Biochemist: The target is the ATP-dependent dethiobiotin synthetase BioD from Xanthomonas oryzae pv. oryzae: MQPPAFYVTGTDTGIGKTMGSTALLHALRARGHTAVGMKPVASGCERTPQGWRNEDALALQAASNPQPAYATLNPYALPAPLAPELAAADVGVTLSLEPITQAFAQLRAQAEVVVVEGVGGWAAPLSATLDQADLVRALQLPVVLVVGVRLGCINHARLTAAAIAADGLQCIGWIANEVDPQMERVEENIGMLRQRLAMPCWGRIPWRPDAEAAAQAQGLQLPR

The starting binder is a nanobody: QVQLQESGGGLVQAGGSLRLSCAASGSIENLPILGWYRQAPGKQREFVAISLLRSTKYAGSVKGRFTISRDNAKNTVYLQMNSLEPEDTAVYYCNVELDKVDYWGQGTQVTVSA

Predicted starting complex, target first:
């Protein structure tokens, strides 16, 4: 039985956290659940007629069923593609947990499962006084780690898992996202990750730059 | 309460330059989001350039050619447009976003001839 919500973090920026999150949403929906995504803080938005929009948040919205209102899914849509604290300062905003916890409660009322996607890697702060660990603790979420499979990923995954544990939080699974089509010995590296990480692998996403998230969901094996 | 007035538009040959000005009725120093948008006939209004408090953003089609700037003493936002192309022909609008509300000027026509 899966928990009613998860926090998705990654080993680094640019390792396909959103592919992991959207694949997870599609896998949950294929099991007959209603599932919605959330991007509490997005730095790097484009201006559209409907307002500021973040590409990752839009992908989460599209993968959701039912589809939430954008403002609920992404309460902090920050224009600049910078660290969250800097992006917030650029628009005169100080990030706080209350708008995020209120939006999360609304999403929890709309769907059986909420997938909350973090920003950058685990240790990337939200503000001068807030870390992602503070958010995860406030929402009482188990963590799912997306590992960008590339050279150095075993080090990054182990350091990230250790940091989650040191923060007193639980990583309940990880997803292997293949991000380097040139990487040698991919199977052996994934095998080493399985040996070194204490939590189960929920599956792997092969490298496919044009693949849809729904097709990638078949590579995931969610816990019962 | 924010009133915006654009000026500086006109006719220019391809490869030329123009500087658009947007005078605000009050202080712009603490307005976090100021920008320029444009609308060609029959198209939707599109983003051109935005000045945030400490950074700027540009549409891909104008990056490297256009520069947005602020003059807080004059309460004026500028758009320096260099290397103009016929595709830049549009009405250019100044914008302020404050408390999730957009305030717009009347627009100024820019026409770039081949």
């Amino acid at each position: 039985m899966q928990p009613p919500a998860f926090y998705v973090t990654g080993t680094d920026t640019g390792i396909g956290k959103t592919m992991g999150s959207t694949a997870l949403l599609h896998a949950l929906r294929a099991r007959g659940h209603t599932a919605v995504g959330m991007k509490p803080v997005a730095s790097g938005c484009e201006r559209t007629p409907q307002g500021w929009r973040n590409e990752d948040a839009l992908a989460l919205q599209a993968a959701s069923n039912p589809q939430p209102a954008y403002a609920t899914l992404n309460p902090y849509a920050l224009p600049a593609p910078l660290a969250p604290e800097l992006a917030a300062a650029d628009v005169g905003v100080t990030l706080s947990l209350e708008p995020i916890t209120q939006a999360f409660a609304q999403l929890r009322a709309q769907a059986e499962v909420v997938v909350v996607e973090g920003v950058g890697g685990w240790a990337a702060p939200l503000s001068a006084t807030l870390d992602q660990a503070d958010l995860v603790r406030a929402l009482q979420l188990p963590v799912v780690l997306v590992v960008g499979v590339r050279l150095g990923c075993i080090n990054h995954a182990r350091l990230t898992a250790a940091a989650i544990a040191a923060d007193g939080l639980q990583c309940i699974g990880w997803i292997a996202n293949e991000v380097d089509p040139q990487m040698e010995r991919v199977e052996e590296n994934i095998g080493m990750l399985r040996q070194r990480l204490a939590m189960p692998c929920w599956g792997r996403i092969p490298w496919r730059p044009d693949a849809e998230a729904a097709a990638q969901a078949q590579g995931l094996q969610l816990p019962r | 309460q924010v009133q915006l007035q654009e000026s500086g538009g006109g006719l220019v040959q391809a490869g030329g330059s123009l500087r658009l000005s947007c005078a605000a009725s009050g202080s712009i120093e603490n307005l976090p989001i100021l920008g320029w948008y444009r609308q060609a006939p029959g198209k939707q209004r599109e983003f051109v350039a935005i000045s945030l408090l400490r950074s700027t953003k540009y549409a891909g089609s104008v990056k490297g050619r256009f520069t947005i700037s602020r003059d807080n003493a004059k309460n004026t936002v500028y758009l320096q447009m260099n290397s103009l192309e016929p595709e830049d022909t549009a009405v250019y609008y100044c914008n302020v976003e404050l408390d999730k509300v957009d305030y717009w000027g009347q627009g100024t026509q820019v026409t770039v001839s081949a």

Numbering each chain sequentially, how does it sit?

Structural biologist: Every structure and effect here is computed, with outcomes judged at the predicted interface rather than measured. In CDR1, Pro32 and Ile33 rest against the target's Val91. CDR2 residues 52 to 55 gather around the target's helical Asp90, while Lys57 forms a salt bridge with target Glu46. Framework Tyr37 and Phe47, with CDR3 Glu97 and Asp102, engage Arg47 on a target loop.

Biochemist: What does p.Pro32Asp do in CDR1?

Structural biologist: It is predicted to diminish binding. Proline lay against target Val91, and the mutant cannot be placed reliably. A charge probably suits that hydrophobic neighbor poorly.

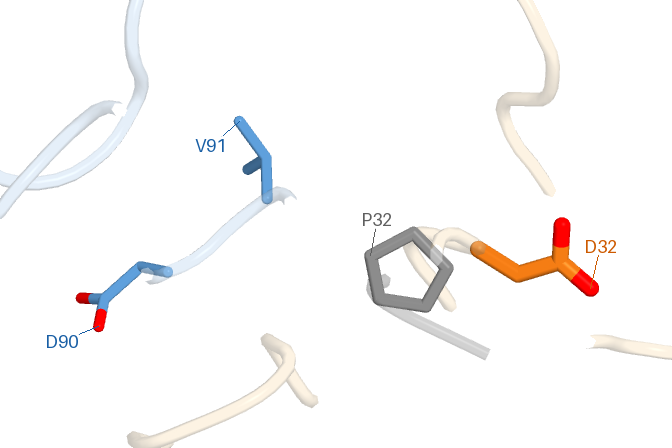
The p.Pro32Asp site, with the old side chain gray, the new one orange, and target Asp90 and Val91 blue. Throughout, dashed lines are the polar contacts of just the one model drawn; the discussion ignores those that don't recur across predictions.

Biochemist: And p.Arg54Tyr in CDR2?

Structural biologist: That is predicted to boost binding greatly, and it becomes the working design. Tyrosine keeps the backbone hydrogen bond to target Asp90 and adds packing against Ala89 and Asp90. Binder Ser55 gains a backbone hydrogen bond to Asp90, though Lys57 leaves target Trp52. The ring may settle the loop against the helix.

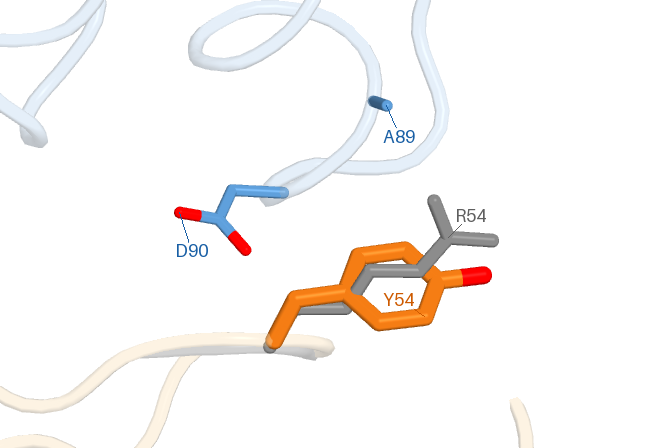
The p.Arg54Tyr site with target Ala89 and Asp90.

Biochemist: What about p.Ile50Val, p.Leu52Arg and p.Tyr54Trp together?

Structural biologist: The calculation strongly disfavors them. The original CDR2 residues covered target Trp52, Pro79, Ala89 and Asp90. No dependable pose emerges, and the mutations' effects cannot be separated here.

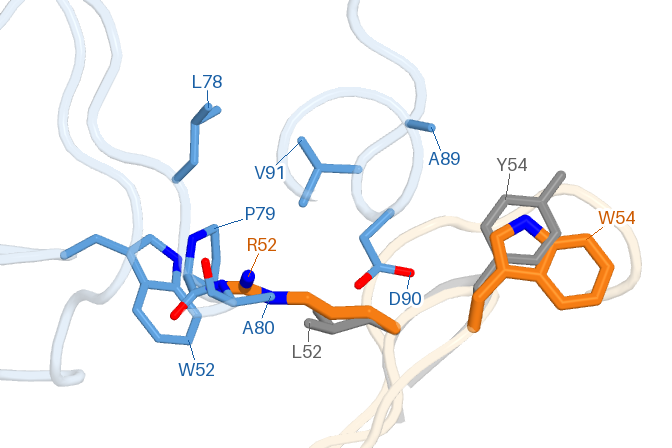
Mutations p.Tyr54Trp and p.Leu52Arg, overlaid on the earlier pose, with target Pro79, Ala89 and Asp90.

Biochemist: How does p.Ser55Asn fare?

Structural biologist: It is expected to hurt. Serine hydrogen-bonded to target Asp90, whereas asparagine only grazes Ala80, Leu82 and Asp90. Binder Tyr54 and Lys57 also lose hydrogen bonds, suggesting that the longer side chain displaces the loop.

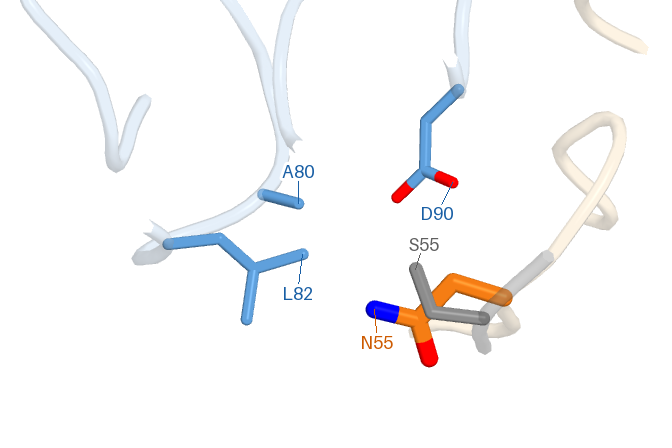
The p.Ser55Asn site with target Ala80, Leu82 and Asp90.

Biochemist: And p.Ile33Leu in CDR1?

Structural biologist: Predicted binding is essentially unchanged, so the working design stays. Contact with target Val91 becomes marginal, while binder Lys57 gains packing against target Glu46.

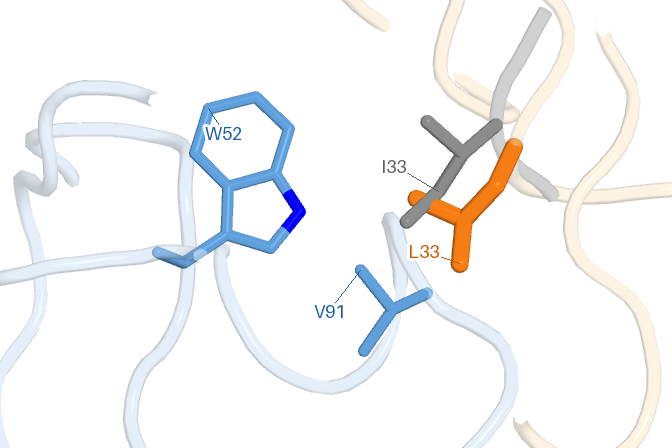
The p.Ile33Leu site with target Trp52 and Val91.

Biochemist: What does p.Tyr54Trp do alone?

Structural biologist: It gives a much poorer predicted binder. Tryptophan retains the backbone hydrogen bond and packing with target Asp90 but misses Ala89. The larger ring may fit the helix less well, so aromaticity alone seems insufficient.

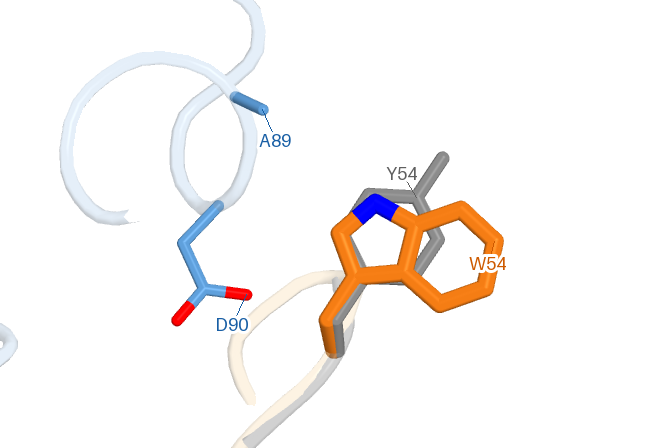
The p.Tyr54Trp site with target Ala89 and Asp90.

Biochemist: Suppose p.Pro32Ala, p.Tyr54Leu and p.Ser55Thr come together?

Structural biologist: They are expected to hurt badly. The replaced residues held target Val91, Ala89 and Asp90. The mutant's placement is uncertain, so no single mutation can be blamed.

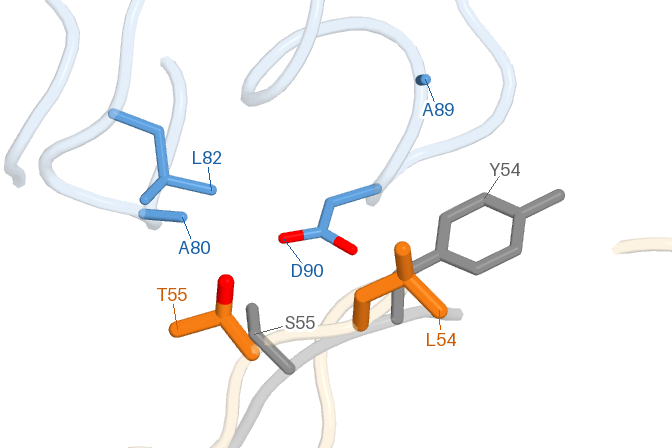
Mutations p.Tyr54Leu and p.Ser55Thr, overlaid on the earlier pose, with target Ala89 and Asp90.

Biochemist: What about p.Ser55Tyr?

Structural biologist: It is predicted to diminish binding sharply, leaving no trustworthy pose. A bulky ring probably cannot fit where serine hydrogen-bonds to target Asp90.

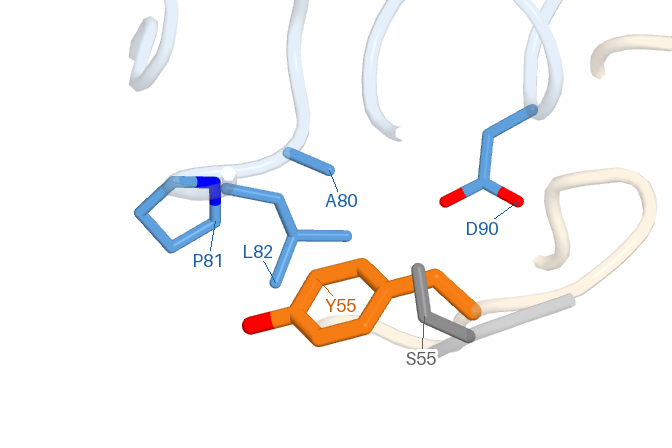
The p.Ser55Tyr site with target Ala80, Pro81, Leu82 and Asp90.

Biochemist: And p.Tyr54Lys?

Structural biologist: This mutant is a poorer predicted binder. Lysine keeps the backbone hydrogen bond to target Asp90 but loses the packing on Ala89 and Asp90, and binder Ser55 loses its backbone bond. Despite the positive charge, no salt bridge to Asp90 appears.

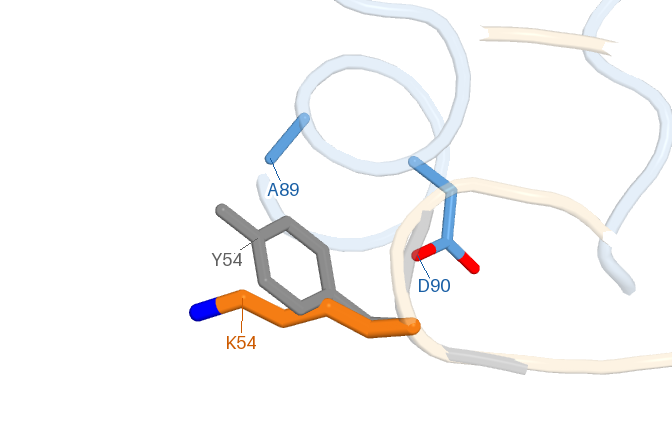
The p.Tyr54Lys site with target Ala89 and Asp90.

Biochemist: How does p.Pro32Met fare?

Structural biologist: The calculation disfavors it. Methionine still meets target Val91 and also reaches Gly92, so the contacts don't explain the decline.

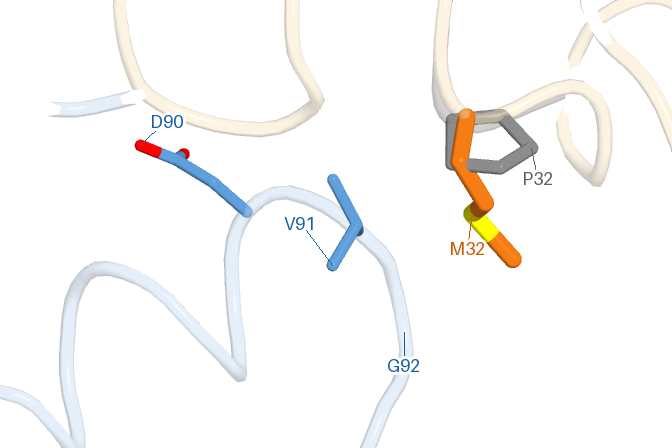
The p.Pro32Met site with target Asp90, Val91 and Gly92.

Biochemist: What about p.Pro32Ala, p.Ile33Leu and p.Ile50Leu together?

Structural biologist: The mutant is a better predicted binder, and all three join Tyr54 in the working design. Ala32 keeps proline's contact with target Val91, while Leu33 only brushes target Pro79 and Val91. Leu50 holds target Trp52 as isoleucine did and adds Pro79, and binder Phe47 and Lys57 also close onto Trp52. Better packing of that hydrophobic patch may be responsible, but no mutation earns the credit alone.

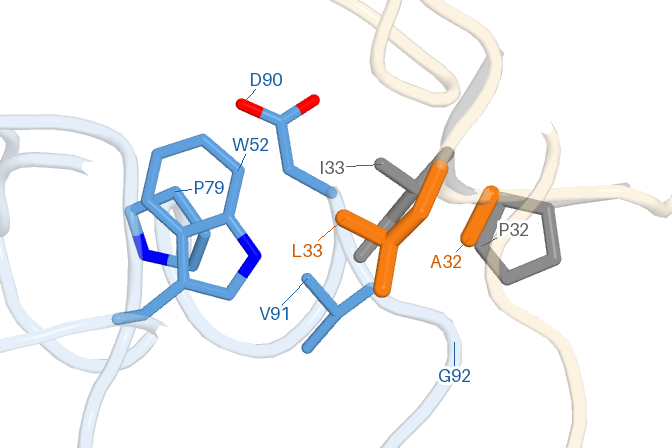
Mutations p.Pro32Ala and p.Ile33Leu with target Trp52, Pro79 and Val91.

Biochemist: And p.Asn30Ile in CDR1, with p.Glu97Leu and p.Asp102Glu in CDR3?

Structural biologist: That set is strongly disfavored by the calculation. Position 30 has no persistent contact either way, and Glu102 preserves the salt bridge to target Arg47. Leu97 loses glutamate's salt bridge to Arg47 and hydrogen bond to target Trp52, while binder Ala32 leaves target Val91. Removing that carboxylate is a plausible cause, though it is not isolated.

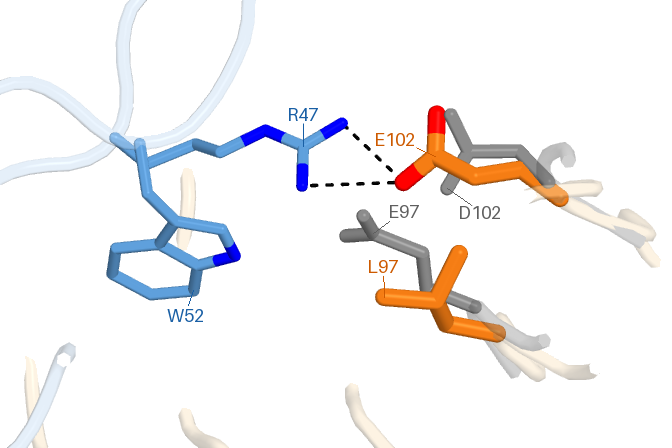
Mutations p.Glu97Leu and p.Asp102Glu with target Arg47 and Trp52.

Biochemist: What happens with p.Leu33Ala, p.Leu53Thr and p.Tyr54Asp?

Structural biologist: They are predicted to diminish binding greatly, and no clear pose remains. Binder Leu53 and Tyr54 both lay against target Asp90. Smaller side chains and an acid beside that aspartate could each contribute.

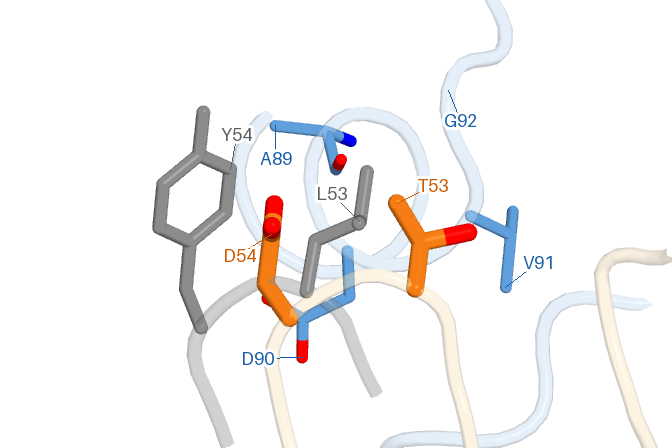
Mutations p.Leu53Thr and p.Tyr54Asp with target Ala89, Asp90 and Val91.

Biochemist: And p.Asp102Glu alone?

Structural biologist: It is neutral in the calculation and is not kept. Either acid pairs with target Arg47, although binder Glu97 loses its hydrogen bond to target Trp52. This points toward the other mutations in the earlier set containing p.Asp102Glu.

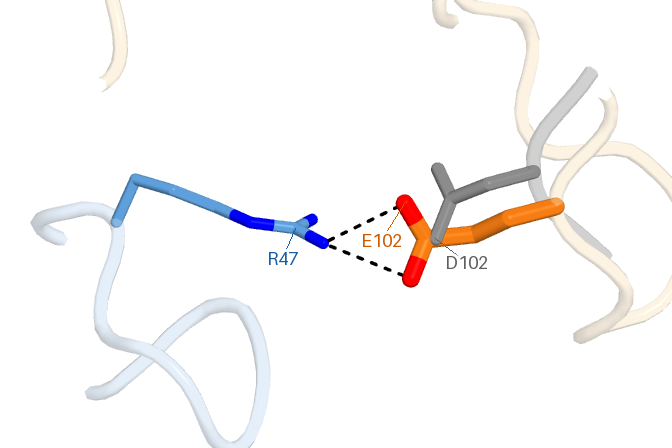
The p.Asp102Glu site with target Arg47.

Biochemist: What does p.Leu52Phe do in CDR2?

Structural biologist: It is expected to hurt considerably. Leucine nestled against target Pro79 and Asp90, and the mutant finds no convincing placement. The rigid ring may be too large there.

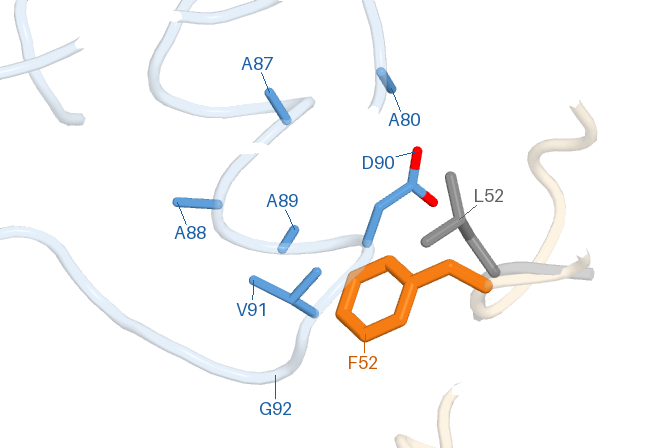
Mutation p.Leu52Phe, overlaid on the earlier pose, with target Ala80, Asp90 and Val91.

Biochemist: How about p.Tyr54Arg, p.Ser55Tyr and p.Glu97Trp?

Structural biologist: They give a far poorer predicted binder, with no reliable pose. The old residues engaged target Ala89, Asp90, Arg47 and Trp52. Arg54 and Tyr55 each compare badly on their own, so the part played by Trp97 is unknown.

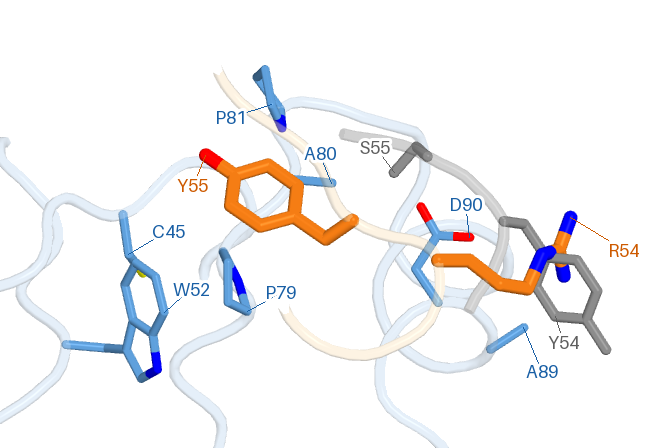
Mutations p.Ser55Tyr and p.Tyr54Arg with target Ala80, Ala89 and Asp90.

Biochemist: And p.Ala32Ile, p.Leu33Phe and p.Tyr54Arg?

Structural biologist: The calculation disfavors them heavily. Both new CDR1 residues lean on target Val91, but Arg54 loses tyrosine's packing against target Ala89 and Asp90. Binder Leu50 also leaves target Pro79, and Ser55 loses its backbone bond. This fits the preference for Tyr54, though the CDR1 mutations may contribute.

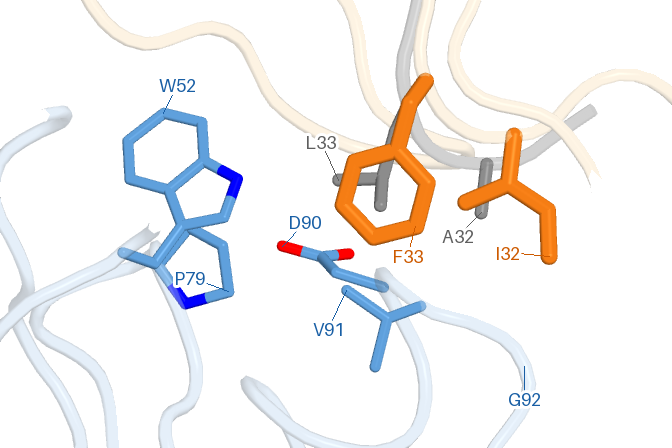
Mutations p.Ala32Ile and p.Leu33Phe with target Trp52, Pro79 and Val91.

Biochemist: Which design comes out best overall?

Structural biologist: The one carrying p.Pro32Ala, p.Ile33Leu, p.Ile50Leu and p.Arg54Tyr. It is a far better predicted binder than the start, with moderate confidence in its interface.

Its sequence is: QVQLQESGGGLVQAGGSLRLSCAASGSIENLALLGWYRQAPGKQREFVALSLLYSTKYAGSVKGRFTISRDNAKNTVYLQMNSLEPEDTAVYYCNVELDKVDYWGQGTQVTVSA

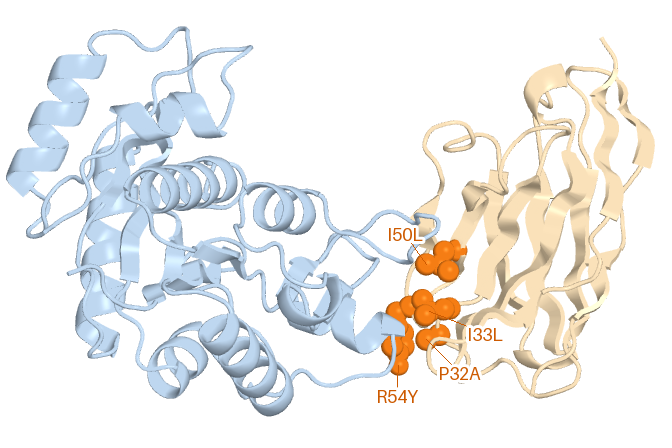
The final complex, with the target pale blue, the binder pale orange, and side chains that differ from the start as orange spheres.

Biochemist: So what does this target want from a binder?

Structural biologist: The predictions favor a CDR2 fitted closely around target Asp90. That means tyrosine at 54 reaching target Ala89, a small hydrogen-bonding serine at 55, and leucines at 52 and 53, the latter bonding backbone to backbone with Asp90. They also favor the aliphatic set of binder Ala32, Leu33 and Leu50 near target Val91, Pro79 and Trp52, though only as a group.

The favored design keeps binder Lys57 paired with target Glu46. It surrounds target Arg47 with Tyr37, Phe47 and acids at 97 and 102, where position 102 accepts either acid.

The predictions argue against phenylalanine at 52, asparagine or tyrosine at 55, tryptophan or a basic residue at 54, and aspartate or methionine at 32. Less certainly, they also argue against losing the acid at 97.